Q: The target is the flagellar secretion chaperone FliS from Gammaproteobacteria.

Target sequence: MDSYTGVTDASPHQLVQMLLEGALKKIAIVKGLMLRKEIAKKGEVMGQALAIIAGLRSSLDFSAGGDLAVNLDNIYEYVERRLLKANLENNVELLDESTRLINEIKAGWEAIPEESRSRPSEDISVAS

Starting nanobody, numbered sequentially along the chain: QVQLVESGGSLVQPGGSLRLSCAASGRTFSLYPMGWFRQAPGKEREFVAAIEFIGDSTNYADSAKGRFTLSRDNTKNTVYLQMNSLKPDDTAVYYCAAGSYKRGPTSPEAYSYWGQGTQVTVSS

Predicted structure:
Amino acid sequence: MDSYTGVTDASPHQLVQMLLEGALKKIAIVKGLMLRKEIAKKGEVMGQALAIIAGLRSSLDFSAGGDLAVNLDNIYEYVERRLLKANLENNVELLDESTRLINEIKAGWEAIPEESRSRPSEDISVAS
Amino acid sequence: QVQLVESGGSLVQPGGSLRLSCAASGRTFSLYPMGWFRQAPGKEREFVAAIEFIGDSTNYADSAKGRFTLSRDNTKNTVYLQMNSLKPDDTAVYYCAAGSYKRGPTSPEAYSYWGQGTQVTVSS
Repeated sequence: MDSYTGVTDASPHQLVQMLLEGALKKIAIVKGLMLRKEIAKKGEVMGQALAIIAGLRSSLDFSAGGDLAVNLDNIYEYVERRLLKANLENNVELLDESTRLINEIKAGWEAIPEESRSRPSEDISVAS
Repeated sequence: QVQLVESGGSLVQPGGSLRLSCAASGRTFSLYPMGWFRQAPGKEREFVAAIEFIGDSTNYADSAKGRFTLSRDNTKNTVYLQMNSLKPDDTAVYYCAAGSYKRGPTSPEAYSYWGQGTQVTVSS
């Protein structure tokens, strides 16, 4: 899927996968900027990472997703708090923690059978 | 969904040790908080320990603190309960459970998926 543009043929599940990967990429960039002390640029890219996480949270379907949706929302909320703290304190350990958590979500997301998935990503990908 | 299978229950002497395992099916294992409960004959199911995905959060019943250690190995989809300094009062069927963050971890109602149980007996 990474070999395609993704936008034209991406399923709702694939769109969430791309957002998770995008968040990981932005966090990695923030880590590098933080270590190089490029503070203004670090703040800009951190804002982009936080926007991706907020989008993931807003796309959750609690009526269809049950325990999984509740669990994901709690994990995303924690990640948001840790990223905000990392940004204020320039603390790379909190970035590493956030990366580990997002990777766990990504692994669990990849394991969900297509027929069992909720539609939070379809709302993102479909113009109404 | 999540299917849970407990193992490791056996007969041990007071003061002994035992490690319980809970193997989970499904690749979403890491997205669920996990708990251990126990039930002695004629008693209600009671909370023993829970481990959450987020942060360092483990919770232990007062009866388990200092003696039991809960750990999680996501690469094996397994939760372990190391039980040390076992007492006759610890005799019970031990159940592994998986739930959601929406309710507190000590309530059985917080958990949607349950294993079959494994018997632990502590006696001379």

A: All structures and binding changes here come from computational prediction, not from measurement.

Q: The first step makes Gly55Pro in the binder's CDR2 and Ala110Ser in CDR3. What happens?

A: The pair is predicted to be strongly beneficial and is carried forward. Gly55 only grazes target Tyr78 and Glu97, whereas proline packs against Tyr78, and binder Ile54 gains a contact with target Leu101. Position 110 makes no lasting contact as either residue. Proline may stiffen the loop while offering a nonpolar surface to the aromatic ring, but neither substitution is tested alone.

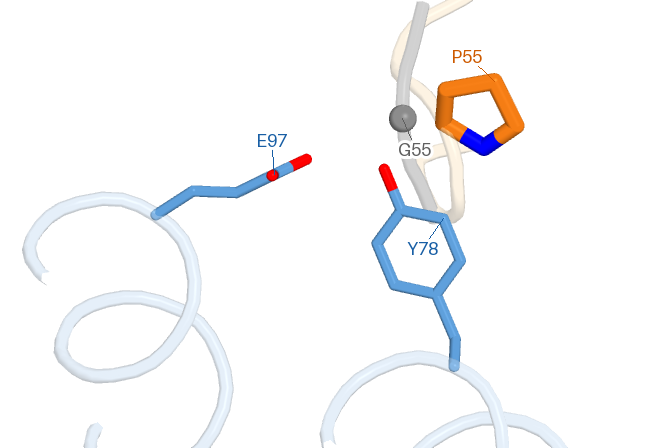
Gly55Pro near target Tyr78 and Glu97, with the old side chain gray, the new one orange and target residues blue. The close-ups each come from a single predicted structure, whose polar contacts are dashed; the discussion ignores those that don't recur across predictions.

Q: What about Ile54Asn in CDR2 with Tyr113Arg in CDR3?

A: This step is predicted to be deleterious. Ile54 lies against target Asn74, Ile75, Tyr78 and Leu101, while asparagine merely brushes Tyr78. Position 113 loses a faint contact with target Asp67, and binder Phe53 picks up Tyr78. A polar amide probably suits this largely hydrophobic patch poorly, though the arginine may contribute.

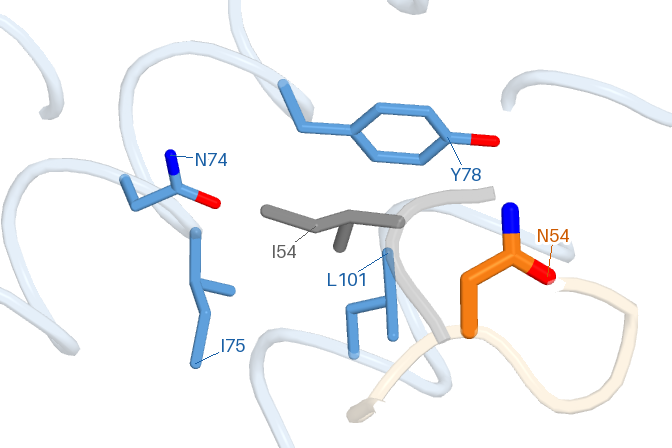
Ile54Asn with target Asn74, Ile75, Tyr78 and Leu101.

Q: And Ser57Thr, in CDR2?

A: It is predicted to be neutral and is not kept. Neither side chain touches the target consistently, so the extra methyl group seems to have little to act on.

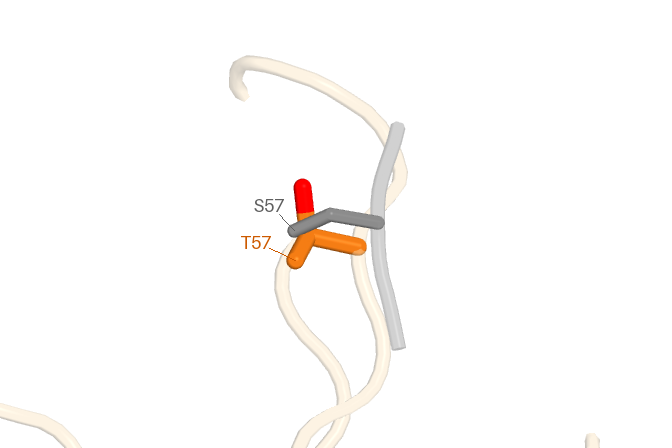
Ser57Thr, with no target residue near enough to draw.

Q: How do Ser30Gln and Pro33His fare together in CDR1?

A: They are predicted to be strongly deleterious. In the best design so far, Ser30 hydrogen-bonds to target Glu104 and Pro33 lightly touches target Asn71. The variant cannot be placed reliably, so its contacts are unknown. Either larger side chain might disturb the loop's fit.

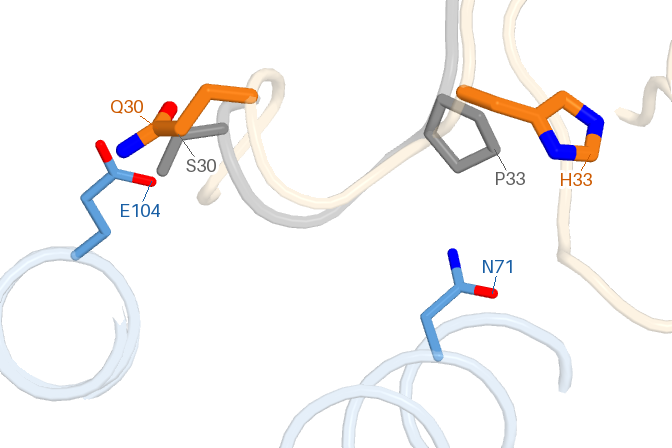
Ser30Gln and Pro33His with target Asn71 and Glu104.

Q: What comes of Pro33Ile in CDR1 with Ser112Phe in CDR3?

A: A large deleterious effect is predicted, with no dependable binding arrangement. Phenylalanine lacks the hydroxyl that lets Ser112 hydrogen-bond to target Asp67, and isoleucine removes proline's backbone constraint near target Asn71. Their effects cannot be separated.

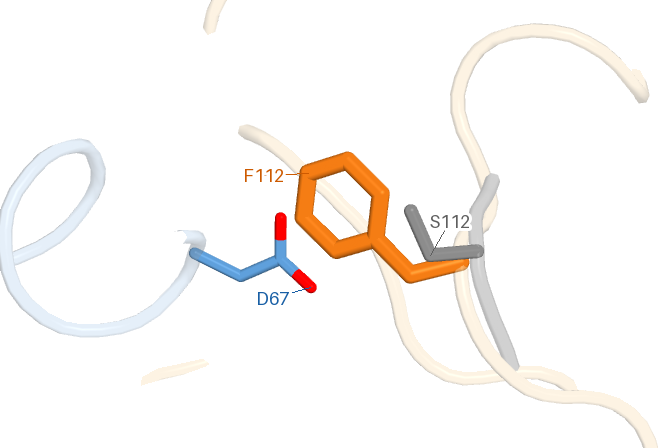
Ser112Phe with target Asp67.

Q: What does Leu31Asp do in CDR1?

A: The substitution is predicted to be highly deleterious. Leu31 nestles against target Leu68 and Ile105 while its backbone hydrogen-bonds to target Asn71. The variant's placement is uncertain, but burying a carboxylate among nonpolar side chains would be costly, which may explain the result.

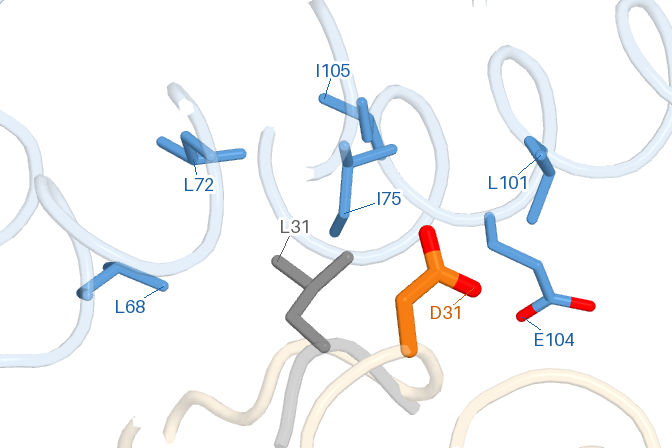
Leu31Asp laid onto the earlier design's pose, with target Leu68, Leu72, Ile75, Leu101, Glu104 and Ile105.

Q: And Gly99Ala, in CDR3?

A: It is predicted to be strongly deleterious. The backbone of Gly99 hydrogen-bonds to target Asn71, and the alanine variant has no convincing docked position. Alanine could in principle make the same bond, so the loop may need glycine's small size or its freedom of backbone angles.

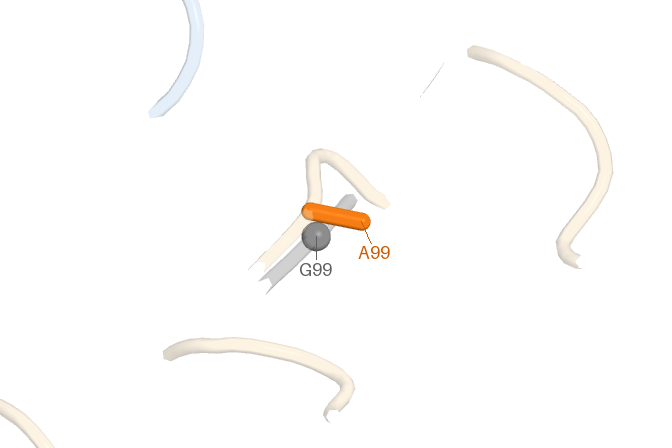
Gly99Ala, with no target residue near enough to draw.

Q: How does Tyr32Arg in CDR1 compare?

A: The prediction is sharply deleterious. Tyr32 rests on target Leu68, and with arginine the complex is too uncertain to read. A flexible, charged side chain is plausibly a poor replacement for an aromatic ring beside leucine.

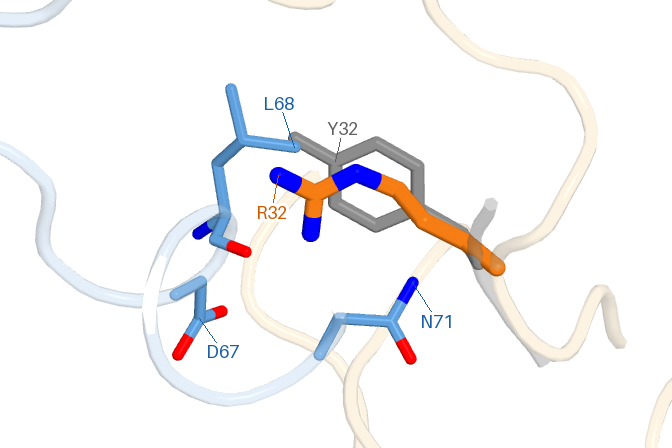
Tyr32Arg with target Asp67, Leu68 and Asn71.

Q: What is the effect of Lys102Trp in CDR3?

A: It is predicted to be deleterious by a wide margin. Both lysine and tryptophan pack against target Val70, so the contacts do not explain the difference.

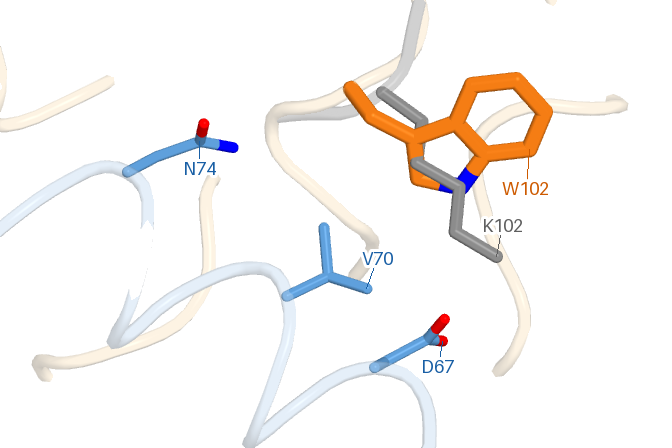
Lys102Trp with target Asp67, Val70 and Asn74.

Q: What about Pro33Thr alone?

A: This too is predicted to be strongly deleterious. The faint contact with target Asn71 disappears, and binder Leu31 loses target Leu68, although binder Tyr32 gains Asn71 and Phe53 gains target Glu104. Since proline itself contacts so little, it probably serves to shape CDR1. That fits the earlier histidine and isoleucine variants, though both carry a second substitution.

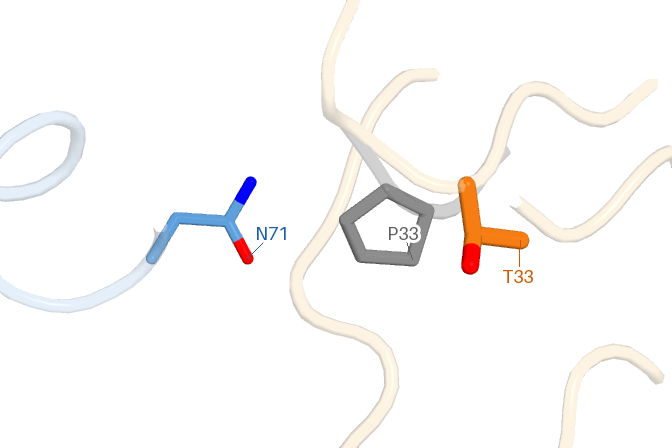
Pro33Thr with target Asn71.

Q: What happens with Phe53Ser in CDR2?

A: It is predicted to be beneficial, and joins Pro55 and Ser110 in the best design so far. Phe53 packs against target Ile75 and Leu101, while serine only skims Leu101, so its own contacts do not explain the gain. Binder Leu31 now reaches Ile75, which suggests that removing the ring may let neighbors settle more closely.

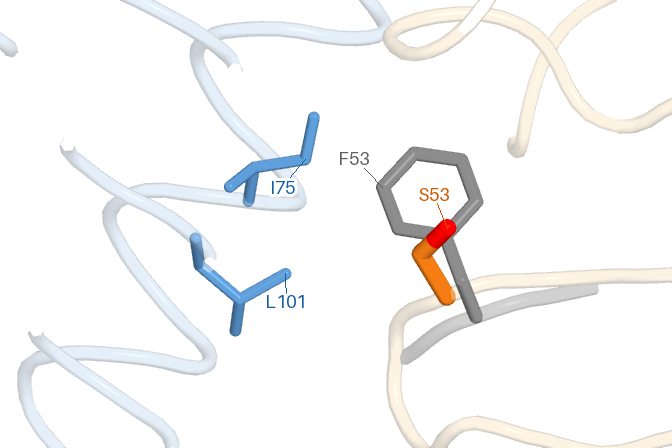
Phe53Ser with target Ile75 and Leu101.

Q: On that background, what does Ser30Glu do?

A: The change is predicted to be deleterious. Serine's hydrogen bond to target Glu104 gives way to simple packing against that residue. Glutamate replaces a hydrogen-bond donor with a negative charge, and the two carboxylates probably repel.

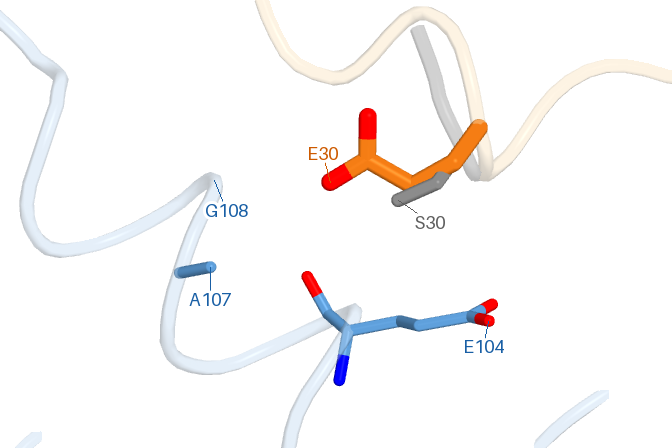
Ser30Glu with target Glu104, Ala107 and Gly108.

Q: And Tyr32Phe in CDR1 with Ser100Asp in CDR3?

A: Together they are predicted to be strongly deleterious, leaving no trustworthy model of the complex. Tyr32 now only brushes target Asp67, Leu68 and Asn71, while Ser100 sits against Asp67. An aspartate there could repel the target's, but the loss of tyrosine's hydroxyl may also matter.

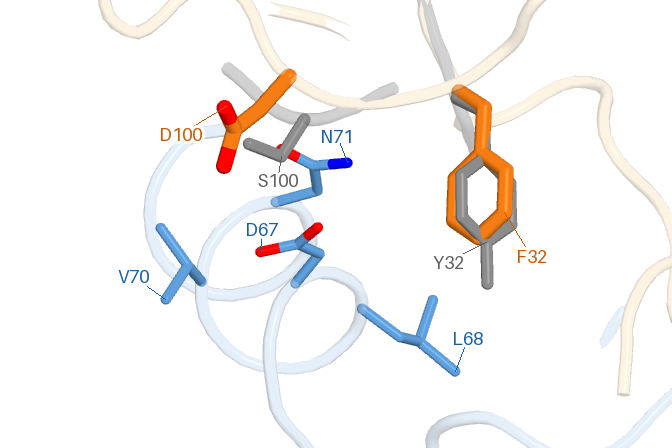
Tyr32Phe and Ser100Asp with target Asp67, Leu68, Val70 and Asn71.

Q: How does Leu31Arg fare?

A: It is predicted to be severely deleterious. Leu31 now packs against target Leu68, Ile75 and Ile105 and retains its backbone bond to Asn71. The arginine variant has no reliable placement, and its long, charged side chain seems ill suited to that hydrophobic cluster.

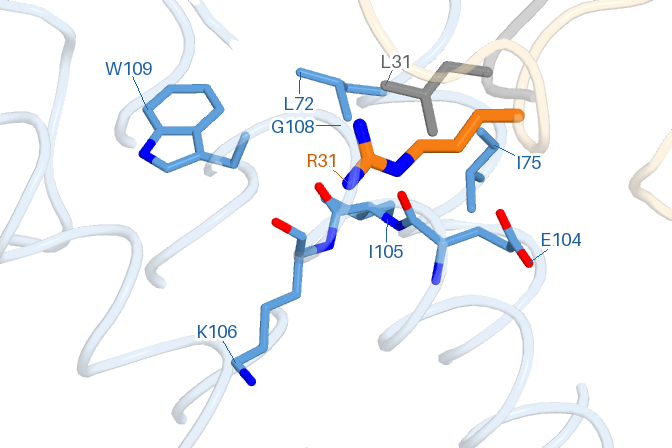
Leu31Arg laid onto the earlier design's pose, with target Leu72, Ile75, Glu104, Ile105, Lys106, Gly108 and Trp109.

Q: And Leu31Lys?

A: Lysine is also predicted to be strongly deleterious, again without a clear binding position. Aspartate, arginine and lysine all fare badly in place of leucine, which suggests that this nonpolar site rejects charge of either sign.

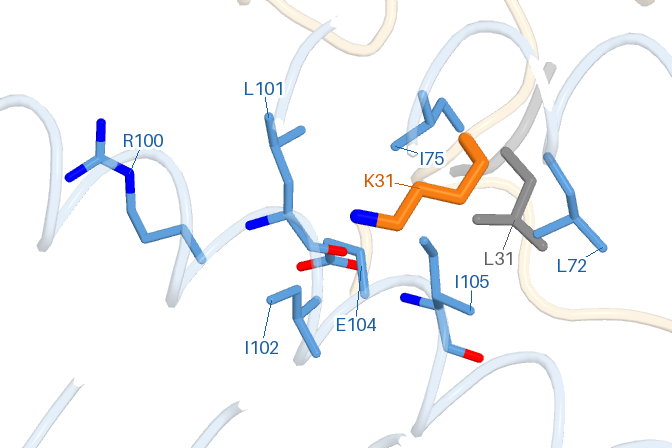
Leu31Lys laid onto the earlier design's pose, with target Leu72, Ile75, Arg100, Leu101, Ile102, Glu104 and Ile105.

Q: What follows from Ser53Phe in CDR2 with Tyr101Asn in CDR3?

A: The combination is predicted to be strongly deleterious. Tyr101 packs against target Asn71, Asn74 and Ile75 and makes a backbone hydrogen bond to Asn71, whereas asparagine only grazes the two target asparagines. The restored Phe53 contacts target Leu101 and Glu104, and binder Lys102 gains a salt bridge to target Asp67. Phenylalanine is already the less favored choice at 53, but losing tyrosine's broad contact probably adds to the cost.

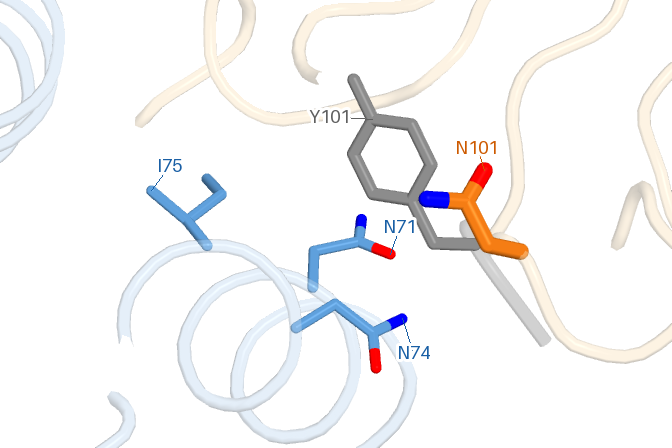
Tyr101Asn with target Asn71, Asn74 and Ile75.

Q: What about Gly99Leu?

A: The predicted effect is heavily deleterious. As with alanine, the variant cannot be positioned with confidence, so the fate of the backbone bond to target Asn71 is unknown. Both results suggest that this part of CDR3 has little tolerance for a side chain.

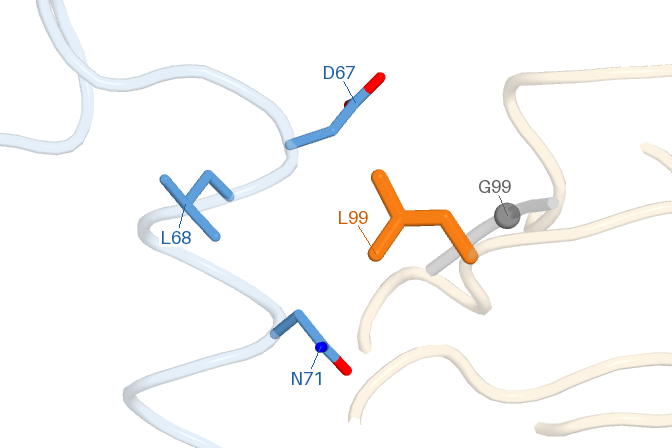
Gly99Leu with target Asp67, Leu68 and Asn71.

Q: How do Thr28Leu in CDR1 and Pro55Tyr in CDR2 fare?

A: The pair is predicted to be deleterious. Leu28 keeps threonine's contact with target Gly108 and adds Leu68. Tyr55 keeps proline's contact with target Tyr78 and adds a hydrogen bond to target Asn74. However, binder Ile54 leaves Asn74 and Tyr78, instead packing on target Glu104 and making a backbone hydrogen bond to target Arg100. This shift in CDR2 may outweigh the new contacts, though neither substitution can be singled out.

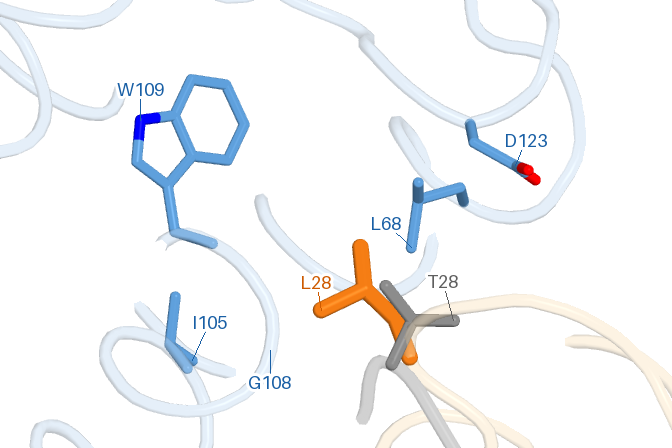
Thr28Leu with target Leu68, Ile105, Gly108, Trp109 and Asp123.

Q: Which design is best overall?

A: The one carrying Phe53Ser, Gly55Pro and Ala110Ser. Together they are predicted to be strongly beneficial relative to the start, and the modelled interface is moderately confident.

Its sequence: QVQLVESGGSLVQPGGSLRLSCAASGRTFSLYPMGWFRQAPGKEREFVAAIESIPDSTNYADSAKGRFTLSRDNTKNTVYLQMNSLKPDDTAVYYCAAGSYKRGPTSPESYSYWGQGTQVTVSS

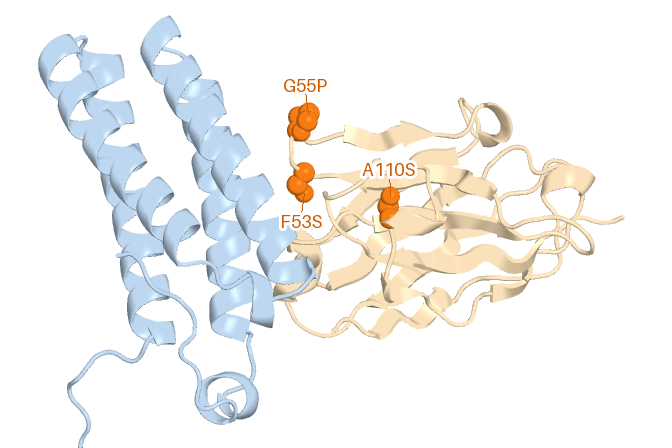
The final complex, with the target pale blue, the binder pale orange and side chains that differ from the start as orange spheres.

Q: What does this target want from a binder?

A: The predictions favor nonpolar side chains on its hydrophobic helical surface: binder Leu31 against target Leu68, Ile75 and Ile105, and binder Ile54 against target Ile75, Tyr78 and Leu101, with Pro55 also on Tyr78. Binder Tyr101 covers target Asn71, Asn74 and Ile75. The evidence for 54, 55 and 101 comes from paired substitutions.

Target Asn71 is a hub for backbone hydrogen bonds from binder Leu31, Gly99 and Tyr101. The target's acidic residues are met by small, uncharged partners, with binder Ser30 at Glu104 and Ser100 and Ser112 at Asp67. The binder's framework Asn74 also bonds to Glu104, while its Arg27 and Thr28 rest on target Ala107, Gly108 and Ala111.

The predictions also favor keeping Gly99 and Pro33, probably for loop shape, and prefer serine to phenylalanine at 53. They disfavor charge at 31, arginine at 32, tryptophan at 102 and acidic side chains facing the target's carboxylates. Extra contacts are no guarantee of better predicted binding, especially when they displace neighboring residues.